The target is the cobalamin biosynthesis protein CbiX from Pseudomonadota, or possibly one domain of it.

Target sequence: MWSSKMTILKKRRYHMLLKKNSTAVVLLAHGSSDPNWKNPFIELTKETLLEGGLRKVSLAFFELEKPSLEDIVAKLHTEGEKNIFIFPVLLANGYHLKIDLPKRLKLLNEKYPGLEFATGSALIEQLNVRKSISELIKQVTFS

Starting minibinder sequence: MIDFSGMTDEEIDAYIQRARSAAELKPILEGLDALFDAKIEAGDSDGAQRVLDRMQLAIDVRRALSQ

The predicted pose of the binder on its target:
């Protein structure tokens, strides 16, 4: 008897593979007025692009830095992209994920009716992220 | 690998777009990776972002040449 949990996990993995073939990925970080704040996110974007199998990977910011989410979506629309996966590089499910992003995506859907958006979850909700944080804590405290 | 230091974004784009096979993009992407690292080391975050744009172009060209 197959559990619904196993079916959901298989569906998520299959969905990611389908998006990789036809989908533009947007890494969406908070932003800061500090010009160096963005450097780790620029590095993450490079690493994600060079990992392979992803056709288009862009970096955007919620606020205080360019390009904005709207800037990147406009660019991808001009380039003919139809399927956009927004991966929020945010630790927790706070204001930006609960309120800001859904509101902005609704407006973008109205502006560009042919676009299809999907969003990832907050980082702390990802099992592999929690495992990495736990392991890092162990490494830095057991030296 | 290709040394892109001293080249403008437009010169790099032109170099990428002259590639005749997907294999030619390997040294190009390695050179762009080195340029990216140099921009980060120099504290040139905007320059590093522009190098990412060149990497995206190179990946697009490699994909087109692989069809």
């Amino acid at each position: 008897m197959w559990s619904s949990k196993m079916t959901i996990l298989k569906k998520r993995r299959y969905h990611m593979l389908l998006k990789k073939n036809s989908t533009a990925v947007v890494l969406l970080a908070h932003g800061s007025s500090d010009p160096n704040w963005k450097n780790p996110f620029i590095e993450l974007t490079k690493e994600t692009l060079l990992e392979g199998g992803l056709r288009k990977v862009s970096l955007a910011f919620f606020e205080l830095e360019k390009p904005s989410l709207e800037d990147i979506v406009a660019k991808l629309h001009t380039e003919g992209e139809k399927n956009i996966f927004i991966f929020p590089v945010l630790l927790a499910n706070g204001y930006h994920l609960k309120i800001d992003l859904p509101k902005r995506l609704k407006l973008l859907n109205e502006k560009y009716p042919g676009l299809e958006f999907a969003t990832g979850s907050a980082l702390i909700e990802q099992l592999n992220v929690r495992k990495s944080i736990s392991e890092l804590i162990k490494q830095v405290t057991f030296s | 690998m290709i040394d892109f230091s001293g080249m403008t974004d437009e010169e790099i784009d032109a170099y990428i777009q002259r590639a005749r096979s997907a294999a030619e993009l390997k040294p190009i992407l390695e050179g762009l990776d080195a340029l990216f690292d140099a921009k980060i080391e120099a504290g040139d975050s905007d320059g590093a972002q522009r190098v990412l744009d060149r990497m995206q172009l190179a990946i697009d060209v490699r994909r087109a040449l692989s069809q």

All structures and binding effects described here were computed, and none was measured.

The first variant, F36H with L52N, came out ahead in the prediction. In the binder's second helix, His36 kept phenylalanine's contacts with target Ile42, Glu43 and Lys46. In the third helix, Leu52 had rested against target Ile42, Thr45 and Lys46; Asn52 stayed against Lys46 and hydrogen-bonded to the Ile42 backbone. Polar groups may suit this partly charged surface, though neither substitution was tested alone. The variant became the parent sequence, the basis for further substitutions and comparisons.

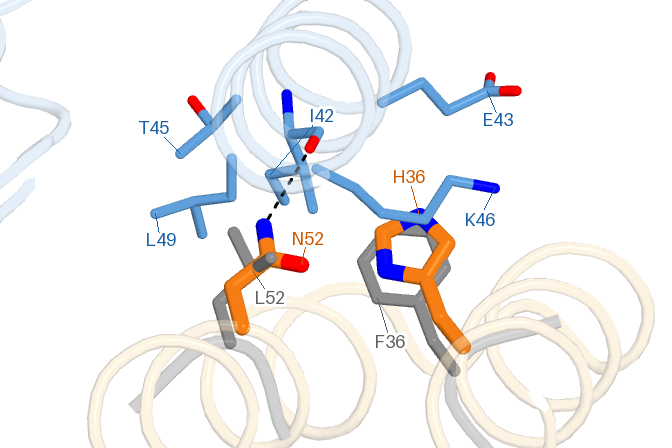
L52N and F36H near target Ile42, Glu43, Thr45 and Lys46, with old side chains gray, new ones orange and target residues blue. Throughout, dashed lines are the polar contacts of just the one model drawn; a bond that most other predictions lack is treated as absent in the text.

With D33E and I59F, the modelled interface deteriorated. Binder Asp33, in the second helix, had formed a salt bridge with target Lys46, which the longer glutamate lost despite its identical charge. In the third helix, Phe59 touched target Leu50 as well as isoleucine's partner, Leu49. The pair was dropped.

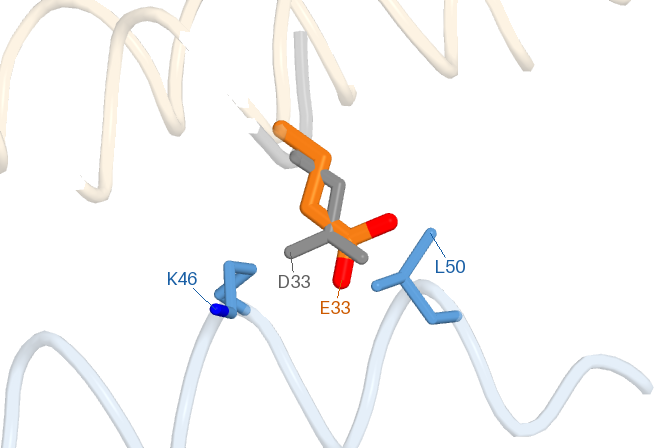
D33E beside target Lys46 and Leu50.

D46E and N52D, both in the third helix, were predicted to be severely damaging and were discarded. Binder Asp46 had paired with target Lys38, and Asn52 with the Ile42 backbone. The variant could not be placed reliably, so its contacts are unknown. One possible cause is that aspartate lacks asparagine's hydrogen-bond donor.

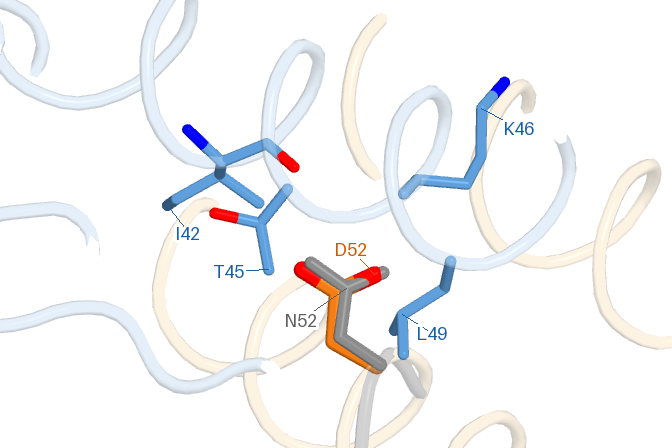
N52D near target Ile42, Thr45 and Lys46, with the variant overlaid on the parent's pose.

Combining S45T and R63H in the third helix made binding less likely, by the model. Binder Thr45 preserved serine's hydrogen bond to target Asn39 and also touched Lys38, while His63 lay against target Arg55 as arginine had. Binder Ile40 lost Asn39, but the contacts offered no clear explanation. The parent sequence stood.

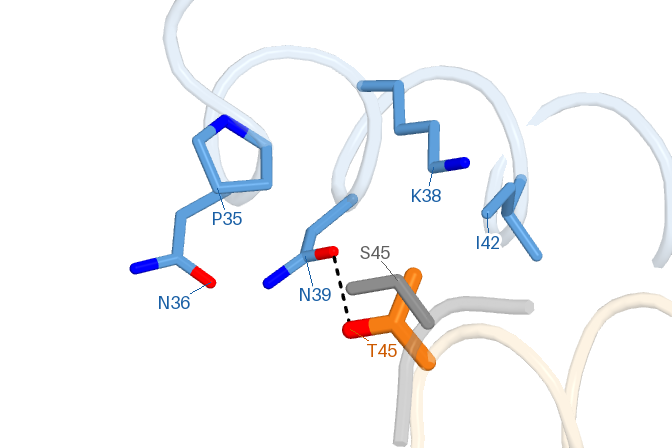
S45T beside target Lys38 and Asn39.

H36Q with Q56M fell far behind in the prediction and was set aside. Of histidine's target partners, binder Gln36 retained only Ile42. Gln56, in the third helix, had hydrogen-bonded to the target backbone at Arg55 and Val57. Methionine touched Leu49, Lys56 and Val57 but could not replace those bonds, a plausible cost.

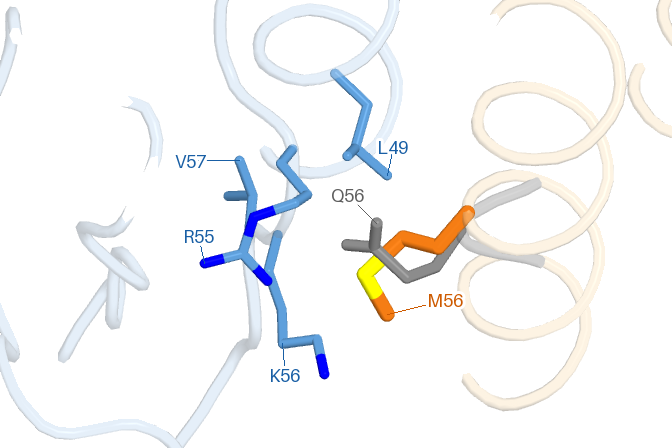
Q56M among target Leu49, Arg55, Lys56 and Val57.

L29I and Q49M were predicted to improve binding. Position 29, in the binder's second helix, only grazed target Leu50 with either side chain. In the third helix, Gln49 had rested on target Ile42, whereas methionine also reached Lys38. Its flexible, nonpolar chain may fit well between isoleucine and the hydrocarbon part of lysine. Both substitutions entered the parent sequence.

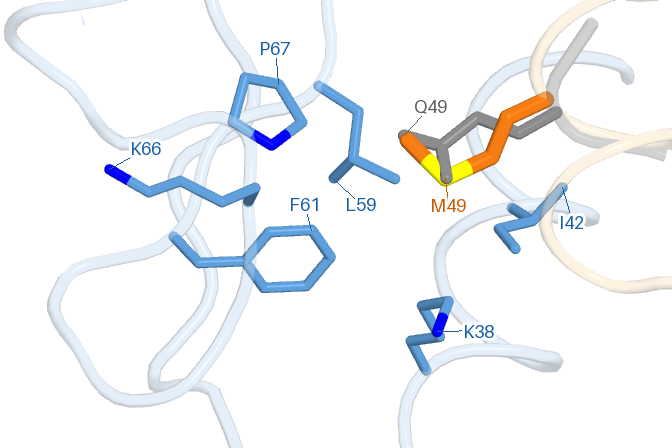
Q49M near target Lys38 and Ile42.

The pair Q56A and R63E made binding much less likely, by the model, and was not kept. No dependable binding arrangement emerged. Alanine removed the amide through which binder Gln56 had held the target backbone. Binder Arg63 had lain against target Arg55 despite their like charges, and an opposite charge did not rescue this variant.

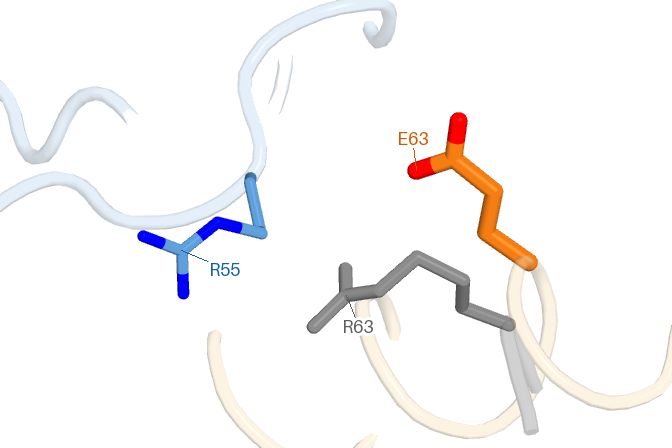
R63E near target Arg55, with the variant superimposed on the parent's pose.

M49L and I59V came out behind in the prediction. Binder Leu49 still met target Lys38 and Ile42, and Val59 still met target Leu49. Both replacements had less reach and may have fitted less closely, but the retained contacts left the cause open. Met49 and Ile59 stayed.

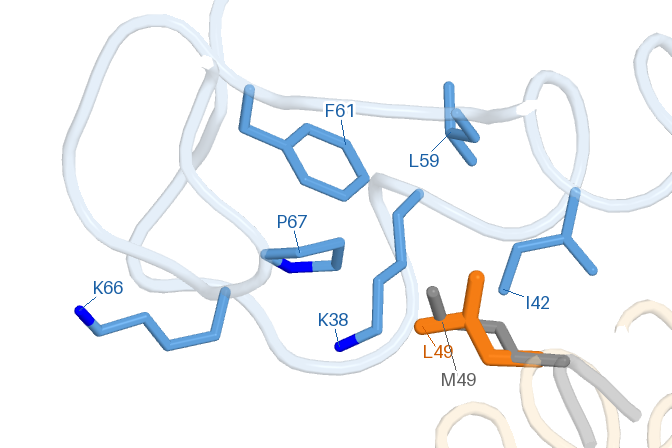
M49L near target Lys38 and Ile42.

Under H36F and I59Y, the modelled interface deteriorated sharply. Binder Phe36 met the same target residues as histidine, and Tyr59 extended from target Leu49 to Leu50. However, binder Ile40 lost Asn39 and Glu43, and Asp33 no longer nestled against Lys46. The larger rings may have shifted the second helix. Neither was retained.

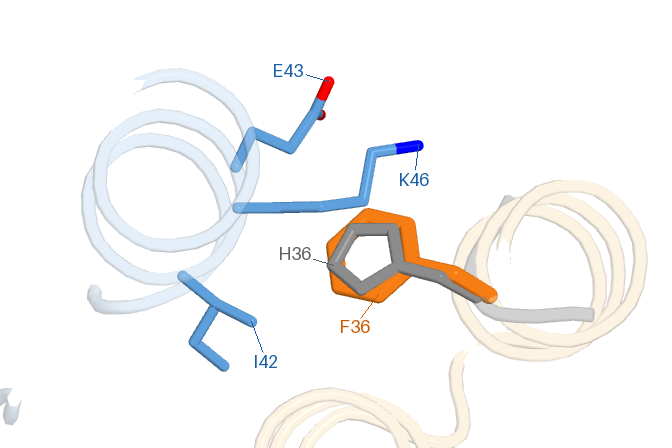
H36F beside target Ile42, Glu43 and Lys46.

H36F together with S45Q was predicted to impair binding greatly, leaving the parent sequence unchanged. Binder Gln45 kept serine's bond to target Asn39, added one to the Pro35 backbone and touched Lys38 and Ile42. Phe36 kept histidine's partners, but binder Met49 lost Lys38, and Ile40 again lost Asn39 and Glu43. That recurring loss suggested that histidine seated the second helix better.

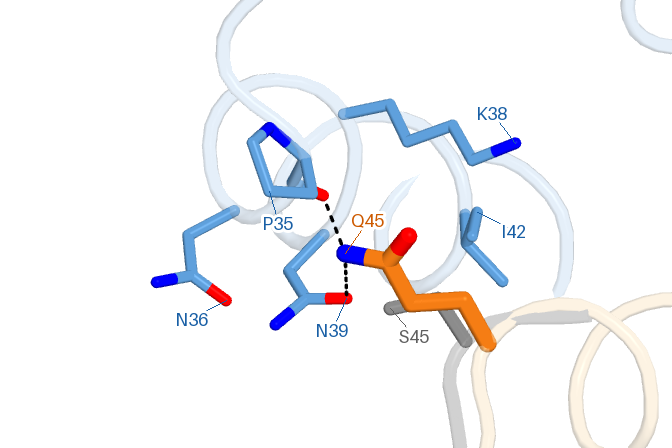
S45Q among target Pro35, Lys38, Asn39 and Ile42.

Substituting H36V and Q56I was predicted to be damaging. The small binder Val36 reached only target Lys46, giving up Ile42 and Glu43. Ile56 lay against target Leu49 and Lys56 but had no polar group to reproduce glutamine's backbone bonds. Either loss could have mattered, and the variant was dropped.

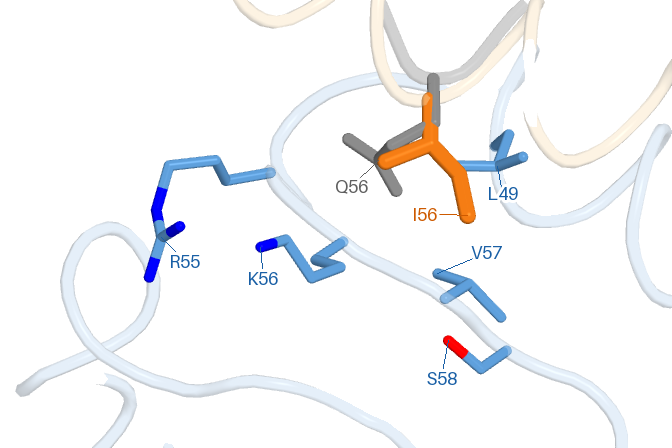
Q56I near target Leu49, Arg55, Lys56 and Val57.

A48V with R63A came out far behind in the prediction, with no trustworthy placement on the target. Binder Ala48, in the third helix, had only brushed target Ile42, so branched valine may have crowded the site. Alanine at 63 also removed the long chain that had lain along target Arg55. Both were discarded.

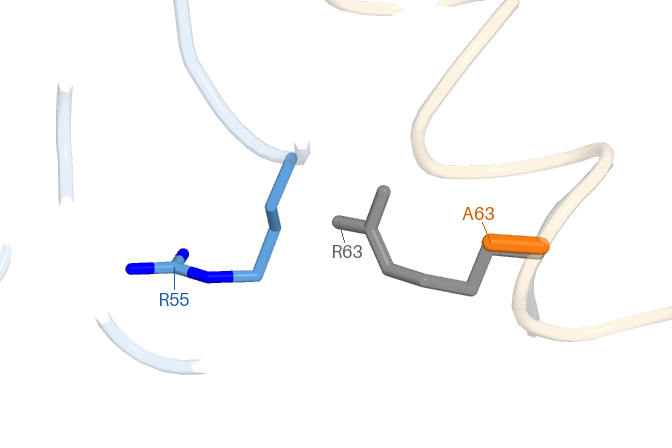
R63A near target Arg55, with the variant overlaid on the parent's pose.

By the model, I59Y and D60E made binding less likely. Binder Tyr59 kept isoleucine's contact with target Leu49. Next to it, Asp60 had only skimmed target Arg55 and Lys56, whereas glutamate formed a salt bridge with Lys56. The contacts did not explain the decline, although every variant with an aromatic residue at 59 had fared poorly. The parent sequence remained.

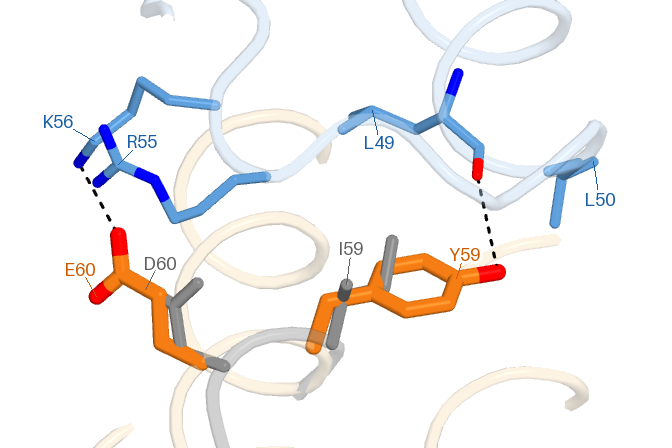
I59Y and D60E near target Leu49, Arg55 and Lys56.

The modelled interface deteriorated markedly with D37E and N52Q, which were not adopted. In the second helix, binder Glu37 preserved aspartate's salt bridge to target Lys46. Gln52 touched Thr45 but lost asparagine's Lys46 contact and its bond to the Ile42 backbone. An extra methylene probably put the amide out of position.

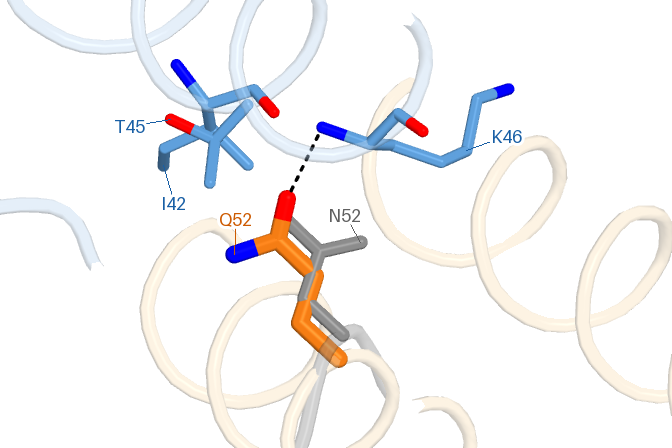
N52Q near target Ile42, Thr45 and Lys46.

H36Q and Q56Y were predicted to be very damaging. Binder Gln36 held only target Lys46 among histidine's partners, and Tyr56 leaned on Leu49 without glutamine's bonds to Arg55 and Val57. New contacts elsewhere, including a salt bridge from binder Asp53 to target Lys75, evidently did not compensate. His36 and Gln56 stayed.

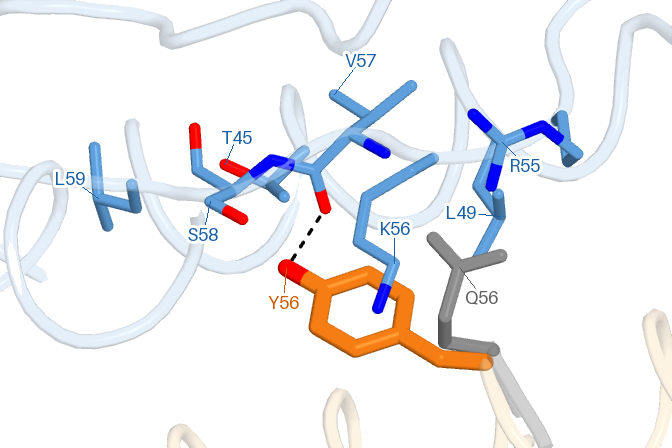
Q56Y near target Leu49, Arg55 and Val57.

D33R paired with D46S was predicted to impair binding. Binder Arg33 touched target Leu50 instead of pairing with Lys46, and Ser46 made no lasting contact where aspartate had paired with target Lys38. Removing acidic partners from these lysines was the likely cost, and the variant was set aside.

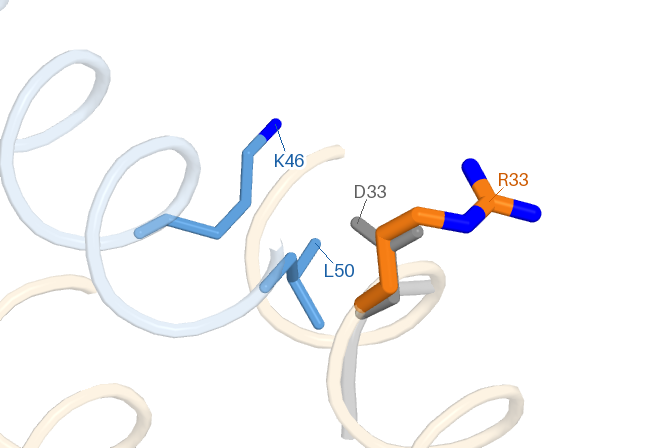
D33R beside target Lys46 and Leu50.

With I40M and M55I, the modelled interface improved. In the second helix, binder Met40 kept isoleucine's contacts with target Asn39 and Glu43. In the third, Ile55 kept Lys46 and Leu49 but gave up methionine's contact with Leu50. Binder Asp33 now touched Leu50, and Gln56 touched Leu49, suggesting a subtle repacking that could not be assigned to either substitution. This became the parent sequence.

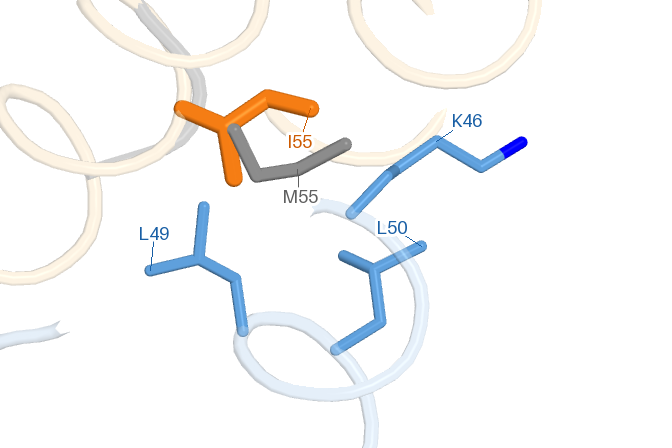
M55I beside target Lys46, Leu49 and Leu50.

M40H and I59V came out behind in the prediction and were not kept. Binder His40 hydrogen-bonded to target Glu43, as did His36, but lost methionine's contact with Asn39. Val59 lost target Leu49 and only grazed Leu54 and Arg55. The new hydrogen bonds apparently did not offset the lost packing.

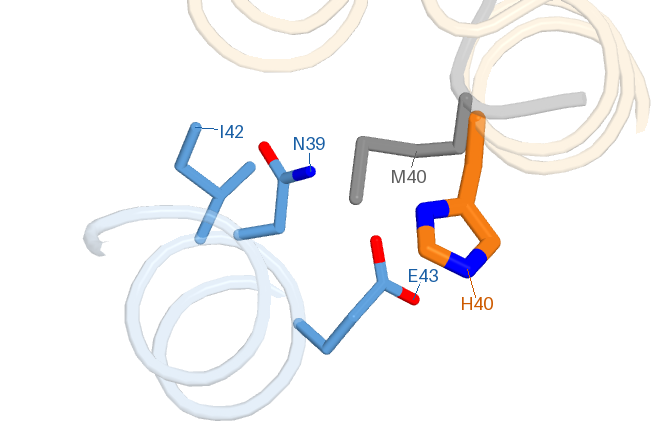
M40H near target Asn39 and Glu43.

The best design carried L29I, F36H, I40M, Q49M, L52N and M55I. It came out far ahead of the start in the prediction, with a confidently modelled interface.

Final sequence: MIDFSGMTDEEIDAYIQRARSAAELKPIIEGLDALHDAKMEAGDSDGAMRVNDRIQLAIDVRRALSQ

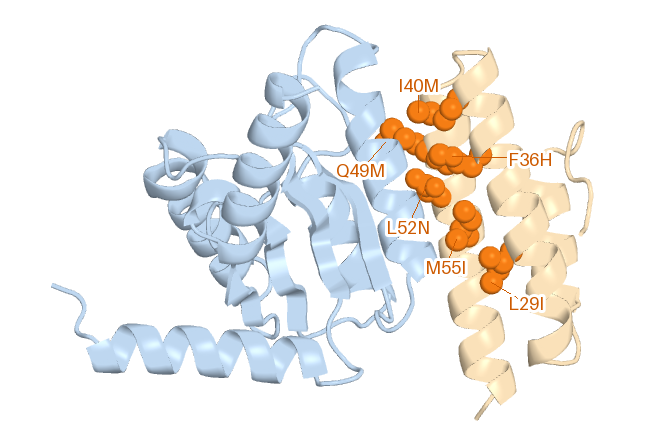
The final complex, with the target pale blue, the binder pale orange and side chains that differ from the start shown as orange spheres.

Because substitutions came in pairs, preferences at individual positions remain inferences. The predictions favored a binder whose second and third helices covered the target helix running through Lys38, Ile42, Lys46 and Leu49. Aspartates at binder positions 33 and 37 paired with target Lys46, at 46 with Lys38, and at 60 with Lys56. Binder Asn52 bonded to the Ile42 backbone, Gln56 to the Arg55 and Val57 backbone, and the small Ser45 to Asn39. Packing favored histidine at binder position 36, methionine at 40 and 49, and isoleucine at 55 and 59, with Arg63 along target Arg55.

The predictions argued against altering the length or donor group of binder Asn52, replacing His36, Gln56 or Arg63, removing the acids facing the target's lysines, enlarging positions 45 or 48, and putting valine or an aromatic ring at 59. Added contacts alone were a poor guide, and the favored designs kept their backbone hydrogen bonds while adjusting the packing around them.